Designing a nanobody against a UrcA family protein

A lysine stands out from one helix of this target, a long, positively charged side chain among leucines, alanines and glycines. The target is a UrcA family protein from Xanthobacteraceae, possibly a single domain of it, and the binder is a 112-residue nanobody. All structures and binding effects here are computed estimates that experiments would have to confirm.

Target sequence: MRSLILALVGAGVMTSAAQAEPILPAQDRAGALLKYQLLVVQDRRATLEAFTGKSMRNQAVFQNLDACTLRQTTEDGAAGMRLSKVIAACVKELNL

Starting nanobody: EVQLVESGGGLVQAGGSLRLSCVASGITISGNFMAWYRQPPGNERDWVATIRGGSTKYADSVKGRFTVSRDNAKNTLYLQMNSLEPEDTATYYCWDVQNDIWGQGTLVTVSS

Numbering runs sequentially along each chain and follows no antibody scheme. At the start, the binder's CDR3 loop met that lysine, Lys35, with a salt bridge from Asp100, while Trp95 lay against the target's Gly31 and Lys35. In CDR1, Phe33 rested on the target's Leu34. The framework residue Tyr37 covered the target's Ala30 and Gly31 and hydrogen-bonded to the backbone of Ala79, and nearby Trp47 covered Gly77, Ala79 and Gly80. This design was the first lead.

The first variant had threonine in place of Lys57 and tyrosine in place of Gln98, and predicted binding improved over the starting design. In CDR2, Thr57 kept the lysine's contact with the target's Asp76 and added a hydrogen bond to its backbone. In CDR3, Tyr98 settled against the target's Leu38, which glutamine had only grazed. Either could have helped, and both were carried forward in the current lead.

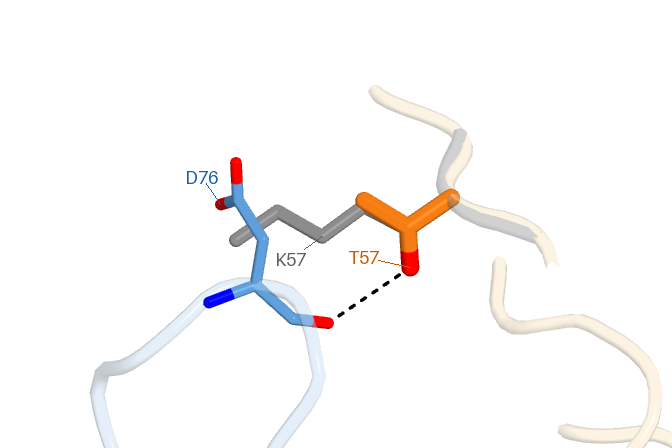
Threonine in place of Lys57 beside the target's Asp76, with the old binder overlaid on the new pose, the old side chain gray, the new one orange and target residues blue. Only one of the repeated predictions is pictured each time, with dashes for its possible hydrogen bonds; the discussion ignores those that don't recur across predictions.

With serine in place of Thr57 and glutamine in place of Asp100, predicted affinity came out far behind the current lead. No reliable pose emerged. Serine keeps a hydroxyl, but neutral glutamine cannot form a salt bridge with the target's Lys35, making the lost charge a plausible cause.

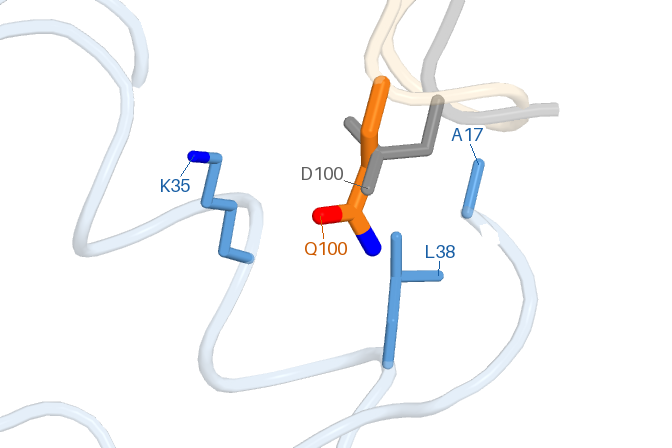
Glutamine in place of Asp100, with the target's Lys35 and Leu38.

Histidine in place of Phe33 and phenylalanine in place of Tyr98 compromised predicted affinity. His33 still met the target's Leu34, though a smaller, more polar ring may suit a leucine less well. Phe98 lay against the target's Gln37, where tyrosine had met Leu38.

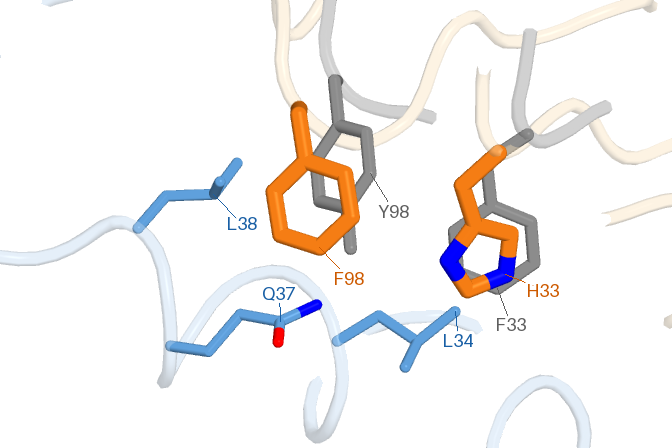
Histidine in place of Phe33 and phenylalanine in place of Tyr98, with the target's Leu34, Gln37 and Leu38.

Next came glutamine in place of Trp95 and leucine in place of Tyr98, and modelled binding deteriorated sharply. The binder could not be placed with confidence. Tryptophan had covered the target's Gly31 and Leu34, and tyrosine its Leu38. A glycine leaves room for a broad ring to lie close to the helix, a fit that glutamine probably could not reproduce.

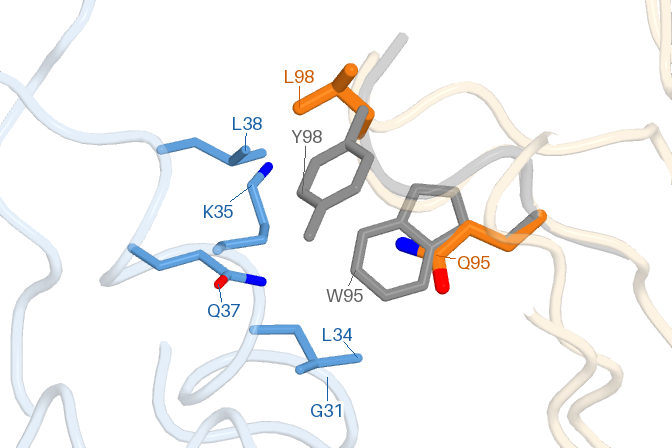
Glutamine in place of Trp95 and leucine in place of Tyr98, overlaid on the earlier pose near the target's Gly31, Leu34 and Leu38.

The variant with serine in place of the binder's Gly31 and leucine in place of Thr50 came out ahead of the current lead in predicted affinity. Position 31 had no lasting target contact before or after. Thr50 had brushed the target's Ala79, and Leu50 lightly touched both Ala79 and Leu34, nonpolar neighbors that suit it. The pose also shifted, and the binder's Arg52 gained a hydrogen bond to the backbone of the target's Thr73. The gain may have come from this reseating, and both substitutions joined the current lead.

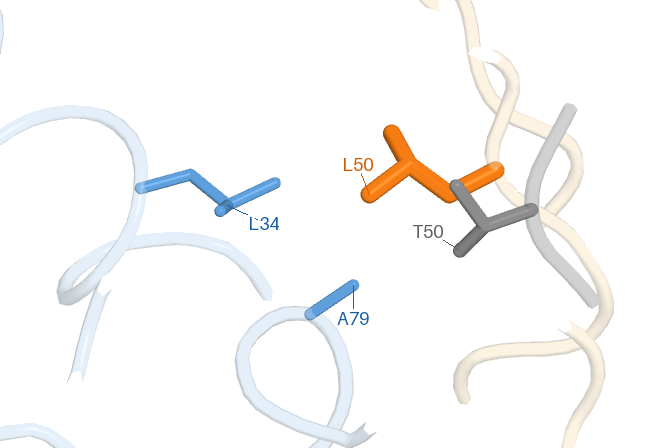
Leucine in place of Thr50, with the target's Leu34 and Ala79.

With glycine in place of Tyr98 and asparagine in place of Asp100, predicted affinity was badly compromised. Tyr98 by now only grazed the target's Leu38, and glycine lost even that. Asn100, similar to aspartate in shape but uncharged, gave up the salt bridge and merely skimmed the target's Lys35 and Leu38. The pose moved, and the binder's Trp47, Thr57 and Val97 lost their respective packing against Gly77, Asp76 and Leu34.

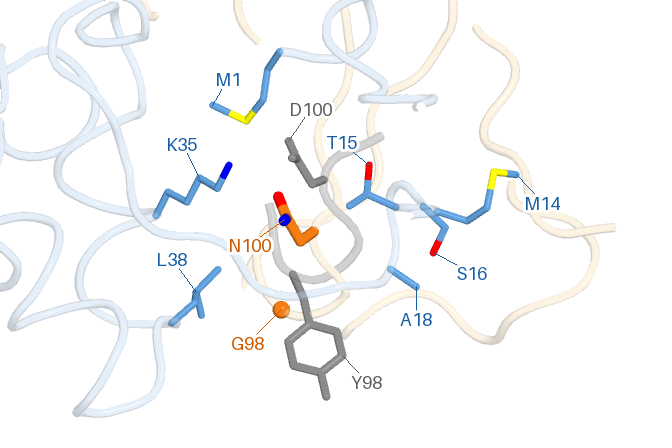
Glycine in place of Tyr98 and asparagine in place of Asp100, with the target's Lys35 and Leu38.

Glutamate in place of Tyr98 and threonine in place of Asn99 weakened predicted binding. Position 98 still brushed the target's Leu38, and position 99 still made no steady contact. Farther off, the binder's Tyr37 lost its packing against the target's Ala79, an effect the local contacts did not explain.

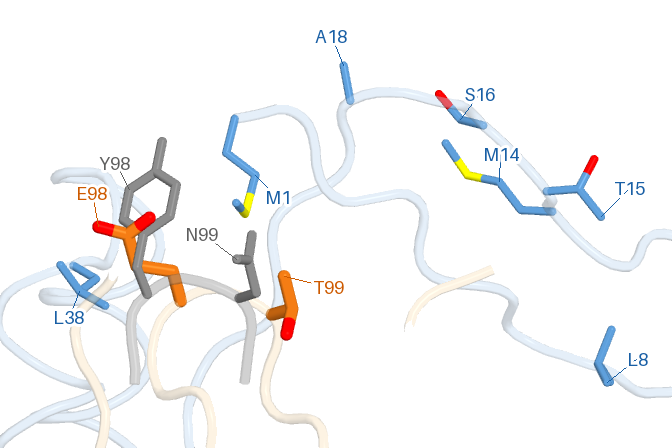
Glutamate in place of Tyr98 and threonine in place of Asn99, with target residues including Ala18 and Leu38.

Given isoleucine in place of Phe33 and asparagine in place of Tyr98, the design fell behind the current lead in computed affinity. Phe33 had spanned the target's Leu34, Gln37 and Leu38, whereas isoleucine only just reached Gln37. The bond from the binder's Arg52 to Thr73 also disappeared. Asn98 kept the faint contact with Leu38, so the missing ring at 33 seemed the likelier cause.

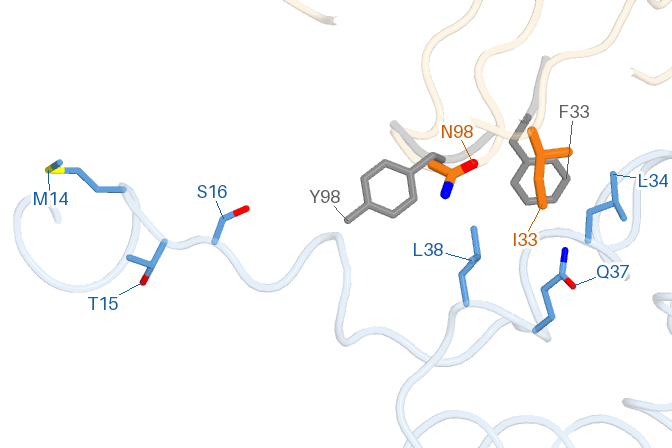
Isoleucine in place of Phe33 and asparagine in place of Tyr98, with the target's Leu34, Gln37 and Leu38.

Lysine in place of Thr57 and serine in place of Asp100 left predicted affinity severely reduced. There was no dependable pose. The pair removed the threonine that bonded to the target's Asp76 and the charge that paired with Lys35. Lysine had been accommodated at 57 in the starting design, which cast more suspicion on Ser100.

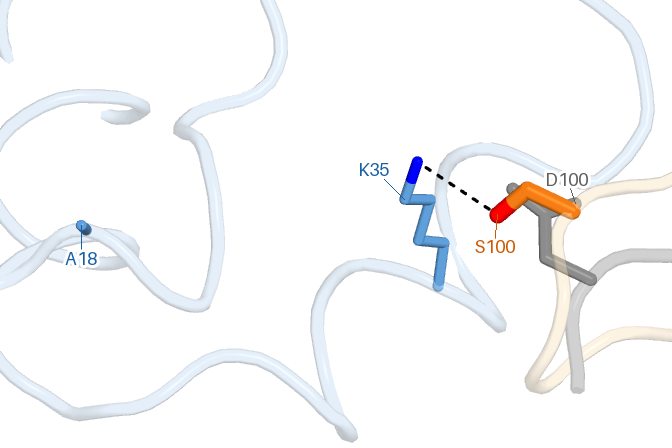
Serine in place of Asp100, with the target's Ala18 and Lys35.

With tyrosine in place of Phe33 and isoleucine in place of Thr57, modelled binding deteriorated greatly. Tyr33 formed a hydrogen bond to the target's Gln37 but lost the packing across Leu34, Gln37 and Leu38. Ile57 stayed against the target's Asp76 but had no hydroxyl for its backbone. The new bond evidently did not make up for these losses.

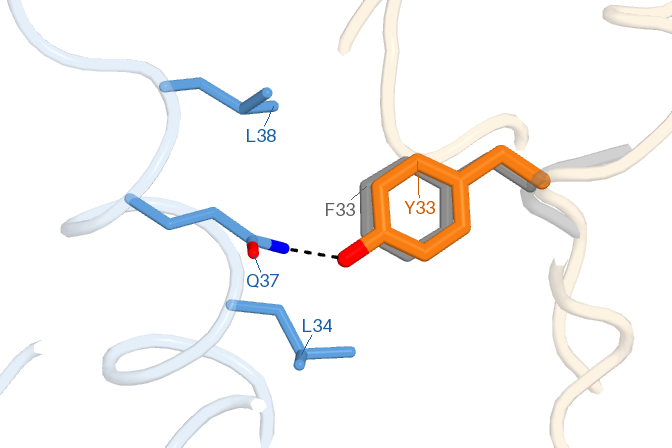
Tyrosine in place of Phe33, with the target's Leu34, Gln37 and Leu38.

The predicted affinity of the variant with arginine in place of Phe33 and serine in place of Asp100 came out far behind the current lead. No trustworthy complex was obtained. Arginine brought a charge to the position facing the target's Leu34 and Leu38, while serine removed the partner for Lys35. Either could have been damaging.

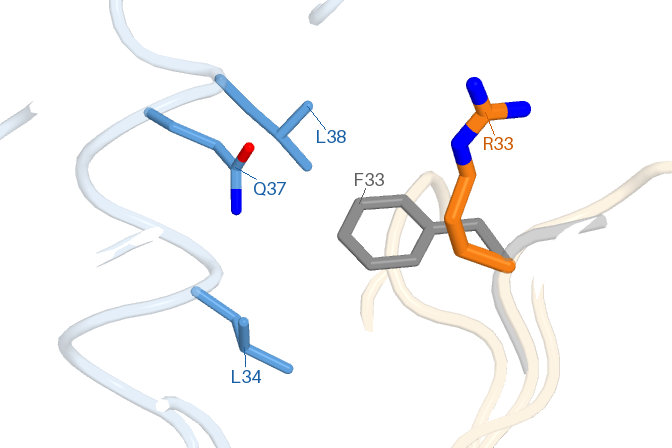
Arginine in place of Phe33, overlaid on the earlier pose beside the target's Leu34, Gln37 and Leu38.

Lysine in place of Arg52 and valine in place of Thr57 heavily compromised predicted affinity. Lys52 kept the charge but lost the bond to the target's Thr73, perhaps for want of arginine's reach. Val57, shaped like threonine but lacking its hydroxyl, touched Asp76 without bonding to it. The pose shifted, the binder's Trp47 left Gly77, and Asp100 traded its packing against Lys35 for Leu38. These conservative substitutions suggested that the CDR2 hydrogen bonds helped hold the binder in position.

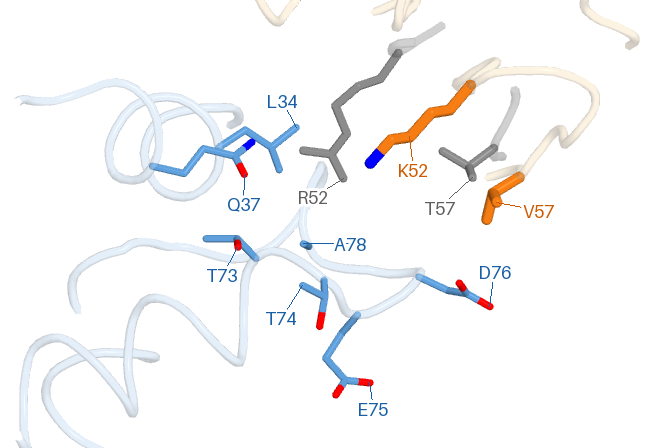
Lysine in place of Arg52 and valine in place of Thr57, with target residues including Thr73 and Asp76.

With histidine in place of Leu50 and asparagine in place of Trp95, predicted binding dropped steeply. The pose was too uncertain to interpret. Leucine had brushed the target's Leu34 and Ala79, and tryptophan had covered Gly31, Leu34 and Lys35, so both substitutions put polar groups where the surface probably favored nonpolar ones.

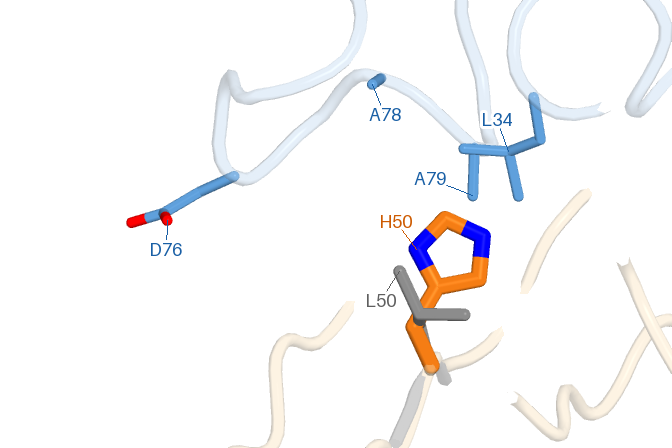
Histidine in place of Leu50, overlaid on the earlier pose near the target's Leu34 and Ala79.

Threonine in place of both Val97 and Asn99 put computed affinity far behind the current lead. Thr97 still met the target's Leu34, and Thr99 grazed Ala18. The binder's Tyr37 gained a hydrogen bond to the backbone of the target's Gly31, but Phe33 lost Leu34. Added polarity may have disturbed the packing around that leucine, though the contacts hardly accounted for so large a loss.

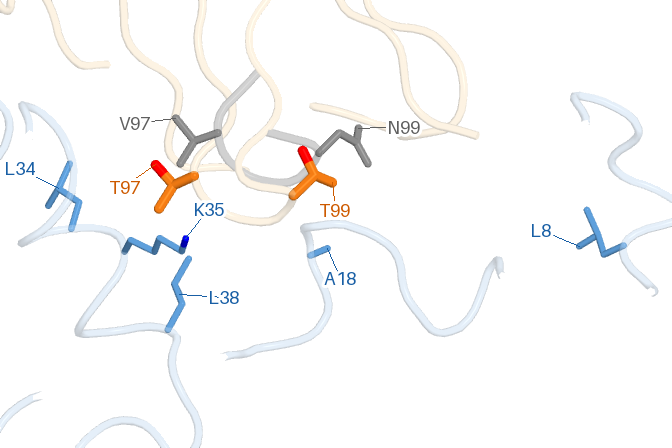
Threonine in place of Val97 and Asn99, with the target's Ala18, Leu34 and Lys35.

For serine in place of Arg52 and histidine in place of Tyr98, predicted affinity was greatly diminished. No convincing pose was found. Serine was probably too short to reach the backbone of the target's Thr73, while the replaced tyrosine had made only slight contact with Leu38.

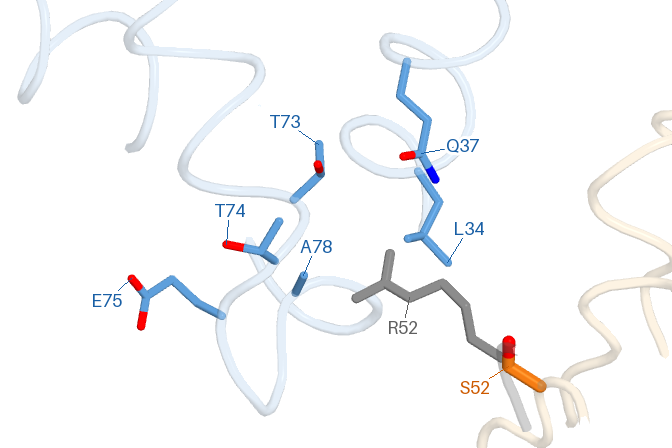
Serine in place of Arg52, with target residues including Thr73, Thr74 and Glu75.

With histidine in place of Tyr98 and serine in place of Asn99, predicted binding held about steady. His98 brushed the target's Gln19 and Leu38, and Ser99, like asparagine, made no lasting contact. This tolerance of histidine pointed to Ser52 as the likelier problem in the previous variant. The current lead was kept.

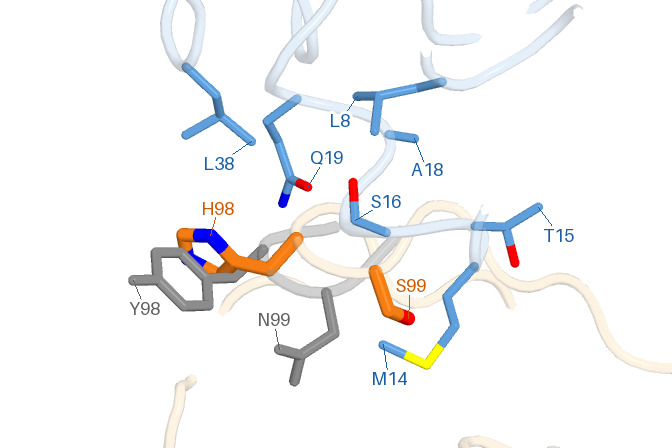
Histidine in place of Tyr98 and serine in place of Asn99, with target residues including Gln19 and Leu38.

The variant with aspartate in place of Tyr98 and leucine in place of Asp100 came out far behind in predicted affinity. It yielded no reliable pose. Leucine could not pair with the charge of the target's Lys35, and an aspartate at the position beside Leu38 apparently could not take over that role.

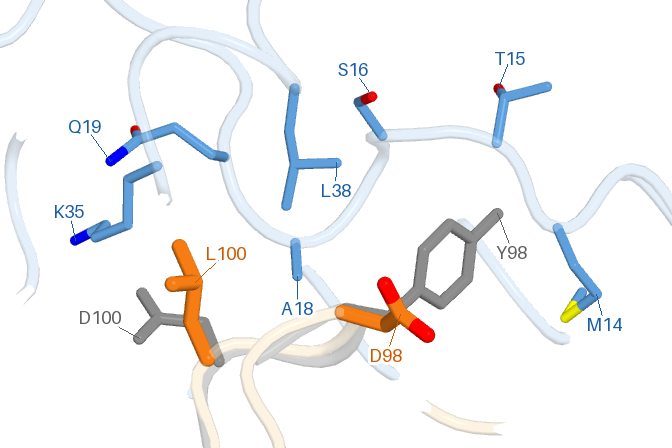
Aspartate in place of Tyr98 and leucine in place of Asp100, overlaid on the earlier pose near the target's Lys35 and Leu38.

Leucine in place of Phe33 and tyrosine in place of Arg52 severely compromised predicted affinity. Again the binder could not be placed confidently. The pair removed the ring spanning the target's Leu34, Gln37 and Leu38 along with the arginine bonded to Thr73, and their effects could not be separated.

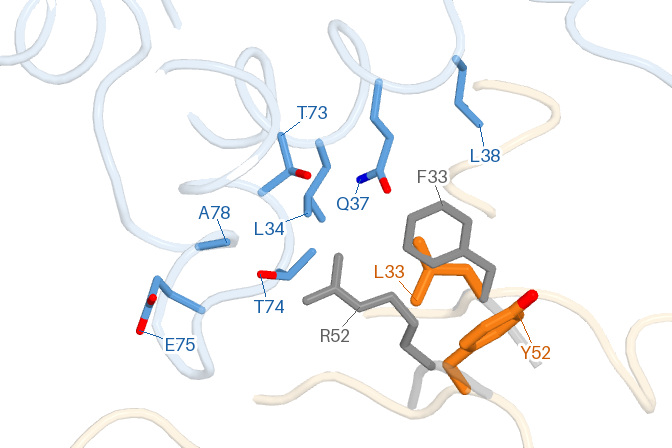
Leucine in place of Phe33 and tyrosine in place of Arg52, overlaid on the earlier pose near the target's Leu34, Leu38 and Thr73.

The best design overall was the fifth variant, carrying Ser31, Leu50, Thr57 and Tyr98. Its predicted binding was far better than that of the starting nanobody, and its interface was modelled with confidence.

Final nanobody: EVQLVESGGGLVQAGGSLRLSCVASGITISSNFMAWYRQPPGNERDWVALIRGGSTTYADSVKGRFTVSRDNAKNTLYLQMNSLEPEDTATYYCWDVYNDIWGQGTLVTVSS

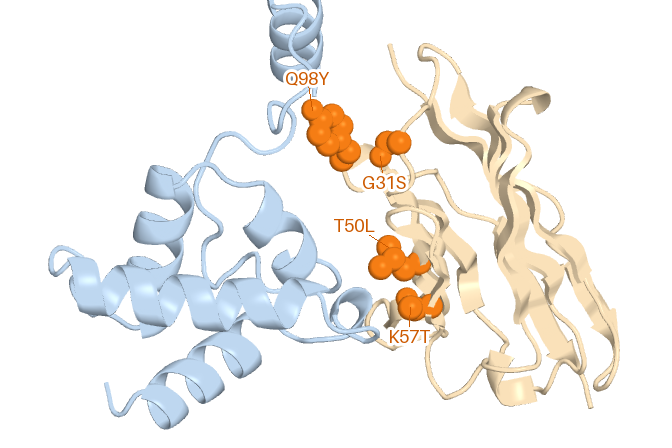
The whole final complex, with the target pale blue, the binder pale orange and side chains that differ from the start as orange spheres.

Every variant changed two positions, so preferences for single residues remain inferences. Along the target helix bearing Lys35, the predictions favored a negatively charged aspartate at binder position 100, a broad tryptophan at 95, and nonpolar Phe33 and Val97 around the target's Leu34. Leucine at 50 suited the same neighborhood. Across the site, they favored side chains able to hydrogen-bond to target backbone, with arginine at 52 for Thr73 and threonine at 57 for Asp76. The binder's Tyr37 and Trp47 covered the target's alanines and glycines but were never varied.

Positions 98 and 99 were peripheral and accepted histidine and serine together, though other replacements accompanied losses. The predictions argued against neutralizing Asp100, shrinking Trp95, replacing Phe33 even with another ring, adding polarity around the target's Leu34, or giving up the CDR2 hydrogen bonds for side chains that merely looked similar.